Tuning a minibinder against a nematode galectin

The starting design is a 64-residue minibinder that lays its strands and its N-terminal loop against a galectin from Meloidogyne graminicola.

Starting design: MKKNDIQAIKYMKLEELPEYLKKVASEFLDEGDGYSVYRLKNGDTLLAERNEDTVMLYLRKKKR

Target: MKMIAIILLINWLSISIEAKYCNNPIVILNKTIPQIIDFVKIKYGKGLDNDKRIIIVGIPTNETNSFAVNLAEEGELFKTADVPFHFNPRFGYEQVVVRNSWTKSSGWGIEERYGGFPFAIDQPFILELFPISRRFPGLSIYINNKYFSSFRRYSFYEITQLEINGAIELSSITLCNGPRQPYEKK

The two are predicted to dock like this:
């Protein structure tokens, strides 16, 4: 068996394992940038609750120095819709992943820039976003199956939009609606 | 948009956490996968969330 075939089989198995953990997926193969996905329109539903997870596969490109992933409430982003979560890898002189929020009443908050830089131009990545409940609610961020950081500033119960823009080639977006009881009588 | 009552207050190396906790914590409350929770001497609650050799501290003020 050739080395290339072994490497391809290992990569395919890794992708298959991750697919097994995504219940009731809505898969979006539209690769257009910028892209806005309306959760209500596609029946993913308003809000990110404990059963939901967003999986973004893409490749950063060198056309500009950054790309962004935004979770927004109803309205026009950065005008009439609050943006509780802004995720912005920057590839310029300083390589940093900026996380922030934007509100129509106050604009941008204080940037969170800690946690390192697990991205590279022309290298595929898997970004996973899912809510954290309990005493300290927030959003958990995984990059390439490795915990990156949390973002706990605002609730995500009113999120209706996912926007992706900037220097990125999209491969796919998968919206998961976590494990469910297969049947429930009431 | 609703704010959580949770503030990110400090980012440090994991090895520095024990000395910090000696100064501010009165009680260990809980732990889970990659995190621990403490009562502070002033009554507040602290979450320490680990990422490899670093930790982010989040504060929630105690209120009724």
């Amino acid at each position: 068996m050739k080395m290339i075939a072994i490497i391809l089989l290992i990569n395919w198995l890794s992708i298959s394992i991750e697919a097994k953990y995504c219940n009731n997926p809505i898969v979006i193969l539209n690769k257009t940038i910028p892209q806005i996905i309306d959760f209500v329109k596609i029946k993913y539903g308003k809000g990110l609750d404990n059963d939901k997870r967003i999986i973004i596969v893409g490749i950063p490109t060198n056309e500009t120095n950054s790309f962004a992933v935004n979770l927004a409430e109803e309205g026009e982003l950065f005008k009439t819709a609050d943006v509780p979560f802004h995720f912005n890898p920057r590839f310029g002189y300083e390589q940093v992943v900026v996380r922030n929020s934007w509100t129509k009443s106050s604009g941008w908050g204080i940037e969170e820039r800690y946690g390192g830089f697990p991205f590279a131009i022309d290298q595929p990545f898997i970004l996973e976003l899912f809510p954290i409940s309990r005493r300290f609610p927030g959003l958990s961020i995984y990059i390439n199956n490795k915990y990156f950081s949390s973002f706990r500033r605002y609730s995500f119960y009113e999120i209706t939009q996912l926007e992706i823009n900037g220097a990125i080639e999209l491969s796919s977006i998968t919206l998961c609606n976590g494990p469910r009881q297969p049947y429930e009588k009431k | 948009m609703k704010k959580n009552d949770i503030q990110a207050i400090k980012y440090m190396k994991l090895e520095e956490l024990p000395e910090y906790l000696k100064k501010v914590a009165s009680e260990f409350l809980d732990e889970g996968d990659g995190y621990s929770v403490y009562r502070l001497k002033n009554g507040d609650t602290l979450l320490a969330e680990r990422n490899e050799d670093t930790v982010m501290l989040y504060l929630r003020k105690k209120k009724r």

Structures and outcomes alike are computed, not measured, with each effect resting on how a predicted interface scores.

The binder's opening loop runs along target R152 to S155. Its I6, T45, L47, Y58 and R60 gather around target F136, while its E49 and E52 form salt bridges with target R152 and K146, respectively. Each mutant of the binder is made from, and compared with, the best design so far, called the parent.

What does T45->S do? The modelled interaction is about the same, and the parent stays. This strand position rests against target F136 as either threonine or serine, so the methyl group that distinguishes them appears dispensable.

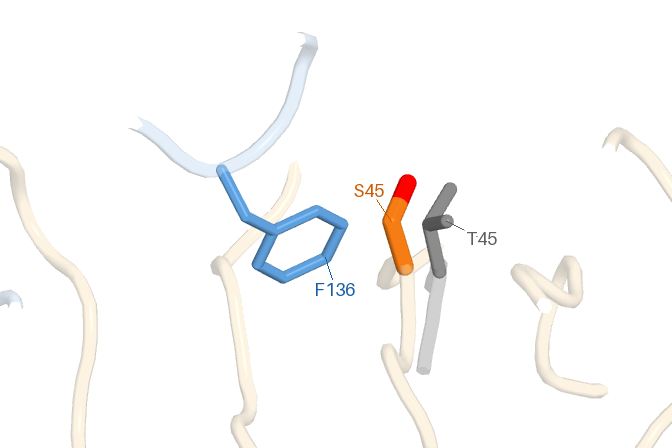
T45->S beside target F136, with the old side chain in gray, the new one in orange and the target in blue. Here and below, any dashes link polar atoms that lie close in one sampled model; only those that persist from model to model count as bonds in the text.

How does the pair L47->M and R50->E fare? It is level with the parent by the score and is not kept. Methionine preserves leucine's contact with target F136 and also reaches target R152, while binder R60 stops packing against target R135. Position 50 only grazes target Y147 with either charge, which may be why the reversal is tolerated.

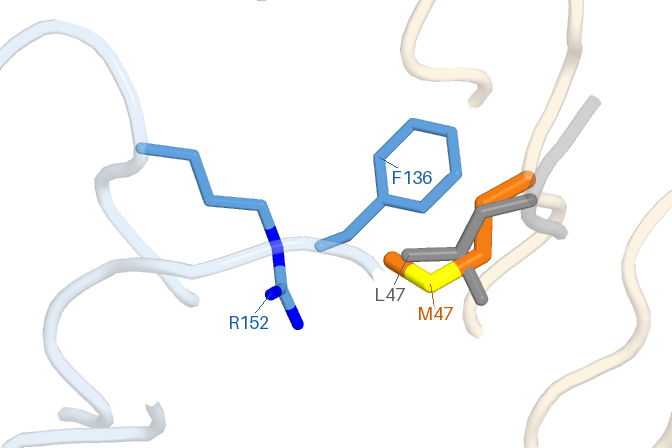
L47->M with target F136 and R152.

What follows from K2->Q, I6->V and D30->F together? The modelled interaction gets weaker, and the mutant is dropped. In the parent, K2 makes a backbone hydrogen bond to target S155, I6 nestles against target F136, P137 and R152, and D30 lies at the fringe of target R135. Shortening I6 could loosen that packing, but the mutant cannot be placed reliably, so the cause stays open.

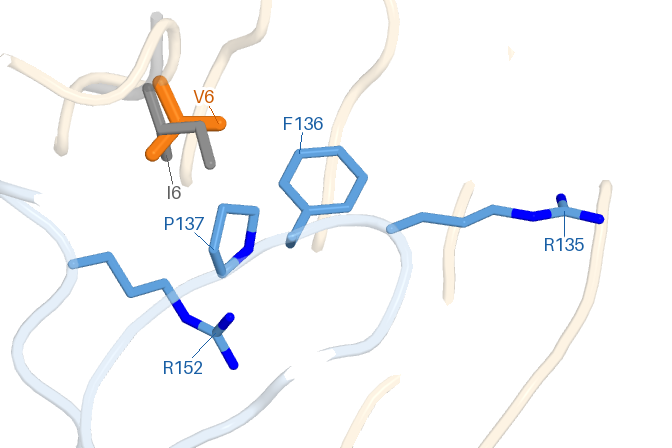
I6->V with target R135, F136, P137 and R152.

Does V37->I make a difference? The score is essentially unmoved, so the parent is retained. The extra carbon turns a glancing approach to target R135 and F136 into real packing, but binder R60 no longer leans on that arginine. The gain and loss may cancel.

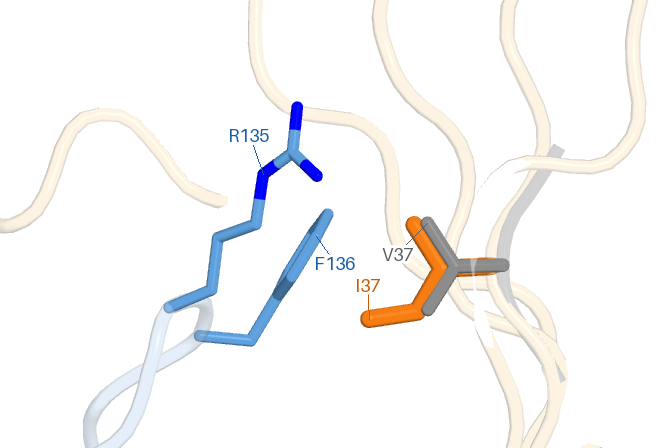
V37->I with target R135 and F136.

What happens with M1->L and Y58->W? The modelled interaction gets much stronger, and this mutant becomes the parent. At the binder's tip, leucine meets the same target residues as methionine did: E73, D82, P84, T103 and Y154. In the last strand, tryptophan gives up tyrosine's hydrogen bond to target Y114, keeps target F136 and R152, and adds packing against target S150. Binder N4 also gains a hydrogen bond to the backbone of target P137. A broader ring plausibly suits a surface of aromatic and arginine side chains, though neither mutation is tested alone.

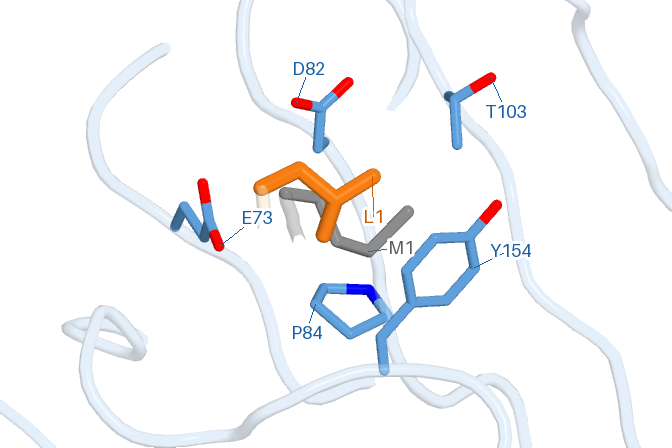
M1->L, with the old binder laid onto the new pose, among target E73, D82, P84, T103 and Y154.

Where do E52->W, W58->Y and R60->Q lead? The mutant is far inferior by the score and is discarded. It has no trustworthy pose, so only the old contacts offer clues. The mutations remove the charge that pairs with target K146, shrink the ring beside target F136, S150 and R152, and replace the arginine that hydrogen-bonds to the backbone of target R135. Any of these could contribute.

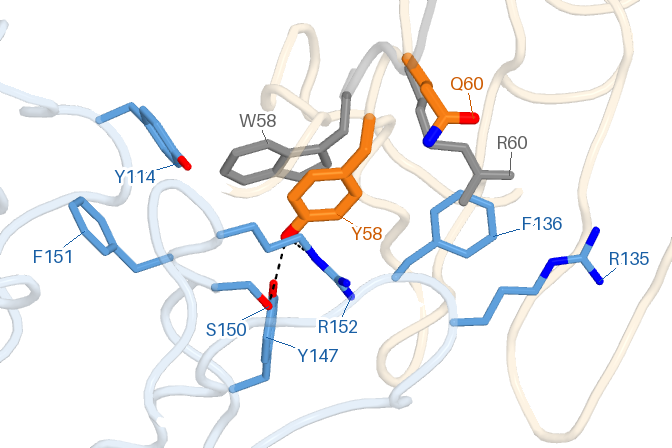
W58->Y and R60->Q with target Y114, R135, F136, S150 and R152.

And if the mutations are L1->M, K3->R and W58->Y? The modelled interaction weakens, and the parent stands. Positions 1 and 3 keep their partners, both touching target Y154. Tyrosine hydrogen-bonds to target Y114 and the backbone of target S150 but loses the packing against target F136. Binder N4 loses its bond to target P137, while binder L47 reaches target R152. Since this mutant undoes both accepted mutations, it supports the value of L1 and W58 as a pair without separating them.

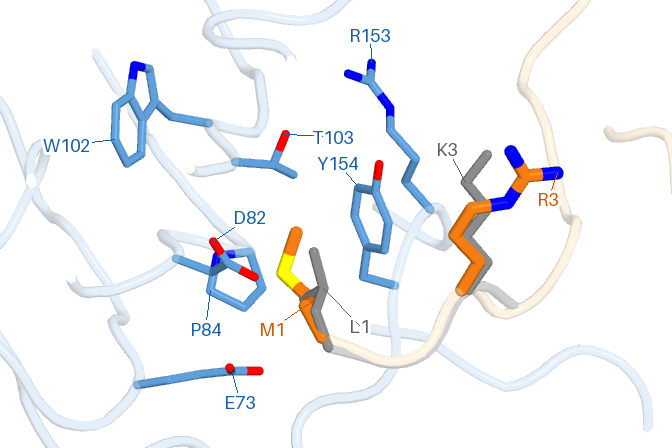
L1->M and K3->R with target E73, D82, P84, T103 and Y154.

What comes of combining V37->I, T45->S and L59->Q? The result is superior by the score, and all three pass into the new parent. Isoleucine settles against target R135 and F136, serine stays on that phenylalanine, and position 59 hardly reaches it before or after. Binder Y35 gains a hydrogen bond to target R134. The first two mutations were each neutral in the starting design, so the benefit may come from Q59, from the combination or from the changed parent.

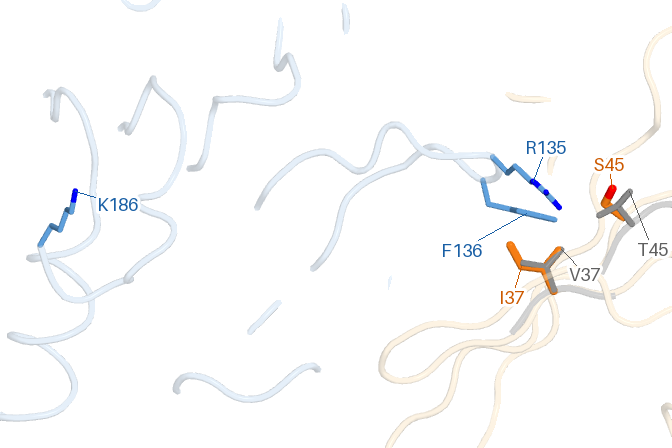
V37->I and T45->S with target R135, F136 and K186.

What does K3->R do alone? The modelled interaction holds steady, and lysine stays. Both long, positive side chains lie against target Y154, and a new hydrogen bond from the backbone of binder L1 to target E73 brings no evident benefit. This suggests that K3->R was not behind the earlier decline.

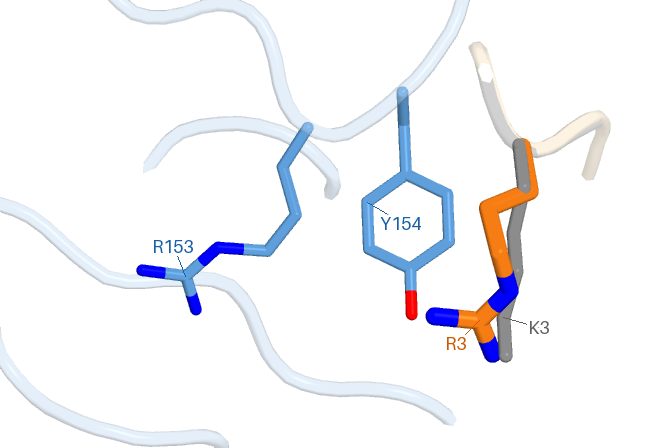
K3->R with target R153 and Y154.

How about K3->R along with N4->V and L47->Q? By the score this mutant is far inferior, and it is set aside. Arginine adds a hydrogen bond to target Y154. Valine keeps the backbone pairing with target R153 and touches target R152 to Y154, but lacks asparagine's side-chain bonds to the backbone of target P137, R152 and Y154. Glutamine still meets target F136, and binder L1 slips off target E73. A short, branched residue may fit position 4 poorly, or a polar amide may be a poor neighbor for the phenylalanine; this mutant cannot tell which.

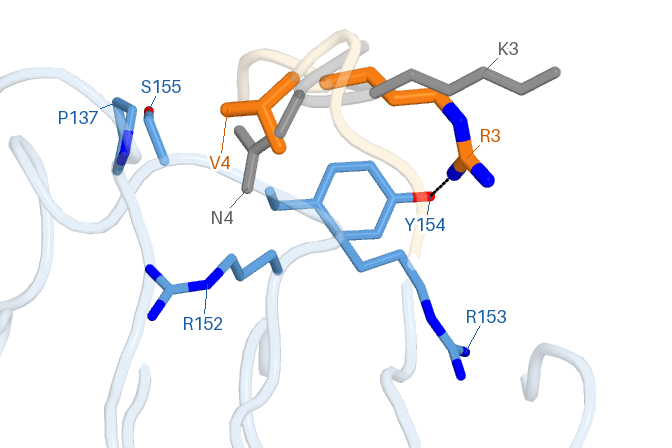
N4->V and K3->R, with the old binder laid onto the new pose, beside target P137 and R152 to S155.

What is the effect of K3->L, I6->Y and L29->A? The modelled interaction becomes much weaker, leaving the parent in place. There, K3 rests on target Y154, I6 sits in the patch around target F136, and L29 merely brushes target R135. Tyrosine may be too bulky for position 6, but with simultaneous mutations and an uncertain placement, that is conjecture.

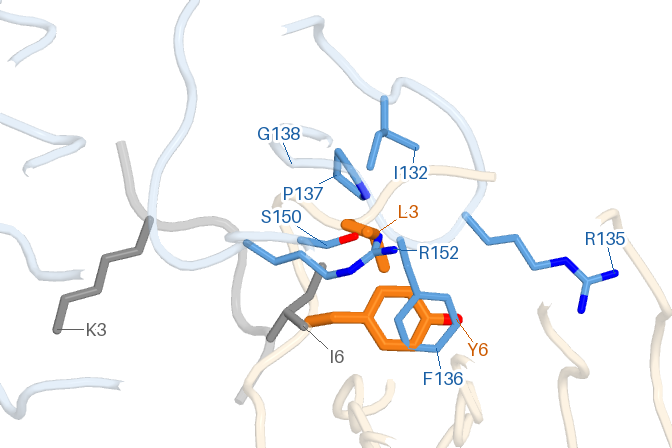
I6->Y and K3->L, with the mutant laid onto the parent's pose, near target R135, F136, P137 and R152.

How does the design respond to E49->P? It scores as far inferior, and glutamate is kept. Glutamate hydrogen-bonds to target Y147 and S150, lies against that tyrosine and pairs with the charge of target R152, whereas proline makes no lasting contact. Nearby, binder N51 loses its bond to the backbone of target F148 and binder E52 its packing against target K146. The bond from binder Y35 to target R134 goes too, and new contacts from binder N4 and R60 do not compensate. Proline lacks a backbone NH, so it probably disturbs the strand as well as removing the acid.

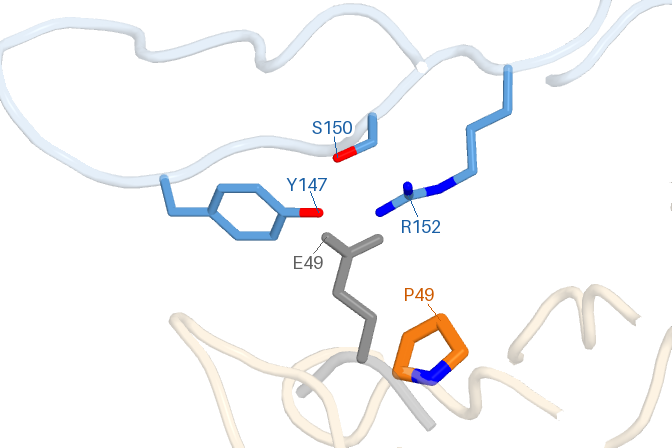
E49->P with target Y147, S150 and R152.

What about N4->L? The modelled interaction gets stronger, making this mutant the parent. Leucine gives up asparagine's side-chain hydrogen bonds but packs against target P137, R152, R153 and Y154, with the backbone pairing to target R153 intact. Elsewhere, binder D30 forms a salt bridge with target R135 and binder W58 reaches target F151. Nonpolar packing can apparently more than replace the polar bonds here, so their loss alone is unlikely to explain the valine mutant. The shorter valine did not reach target P137, and it came with other mutations.

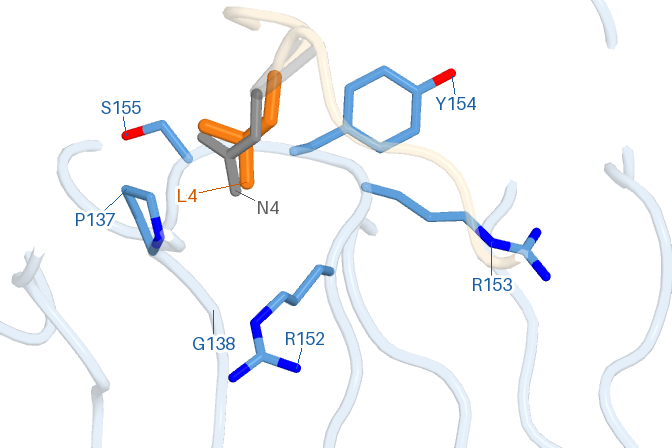
N4->L with target P137, R152, R153 and Y154.

What do L1->V, K2->M and E49->L bring? A much weaker modelled interaction results, and none is carried forward. No dependable pose emerges. Leucine cannot make glutamate's salt bridge to target R152 or its hydrogen bonds to target Y147 and S150, an explanation consistent with the proline result. Still, the smaller residue at the binder's tip or the change beside target S155 may share the blame.

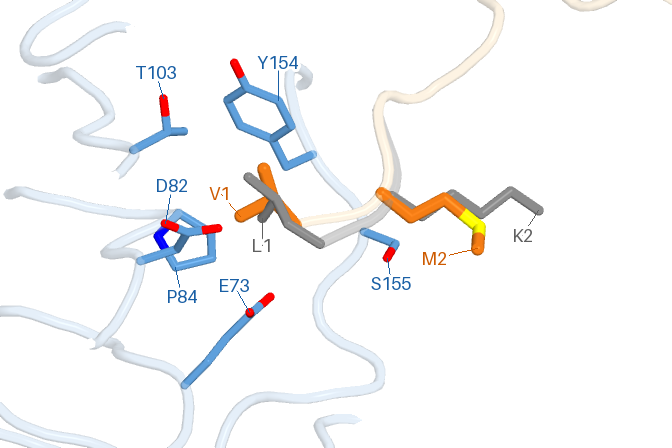
L1->V and K2->M with target E73, D82, P84, T103, Y154 and S155.

Does K2->V shift anything? Mutant and parent are comparable by the score, so the parent remains. The backbone hydrogen bond to target S155 survives, valine adds packing there, and the backbone of binder L1 bonds to target E73. Position 2 seems to work mainly through its main chain.

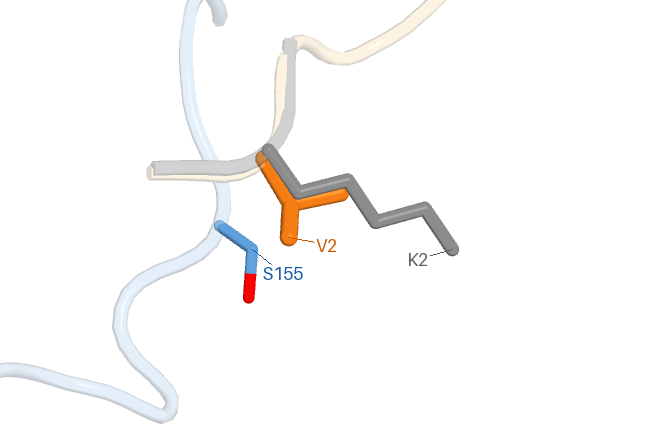
K2->V with target S155.

The best design overall carries M1->L, N4->L, V37->I, T45->S, Y58->W and L59->Q. Its modelled interaction is much stronger than that of the starting design, and its interface is predicted with confidence.

Final design: LKKLDIQAIKYMKLEELPEYLKKVASEFLDEGDGYSIYRLKNGDSLLAERNEDTVMLWQRKKKR

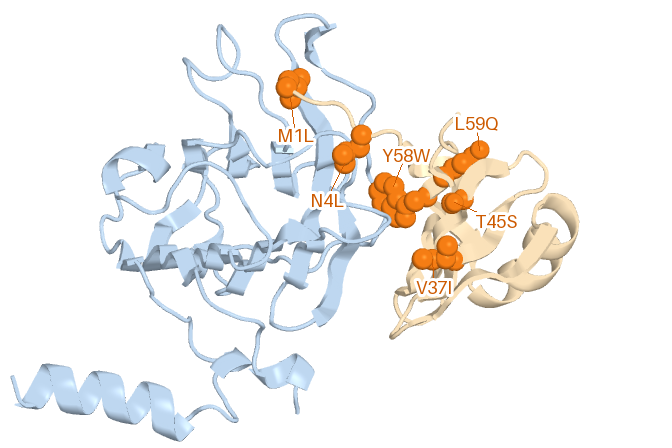
The whole final complex, with the target in pale blue, the binder in pale orange and the side chains that differ from the start as orange spheres.

The predictions favor a binder that covers target F136, P137 and R152 with nonpolar side chains: leucine at 4, isoleucine at 6 and 37, leucine at 47 and tryptophan at 58. Of these, only L4 is shown to help by itself; W58 helps in company with L1 at the tip. They also favor glutamate at 49, facing target Y147, S150 and R152, and the best design keeps acids at 30 and 52 opposite target R135 and K146, along with backbone pairing to target R153 and S155. Binder positions 2, 3 and 45 tolerate valine, arginine and serine, respectively. The clearest thing to avoid is proline at 49. With less certainty, since they came with other mutations, the predictions disfavor leucine at 49, a smaller or bulkier residue at 6, valine at 4, glutamine at 47 and a return to tyrosine at 58.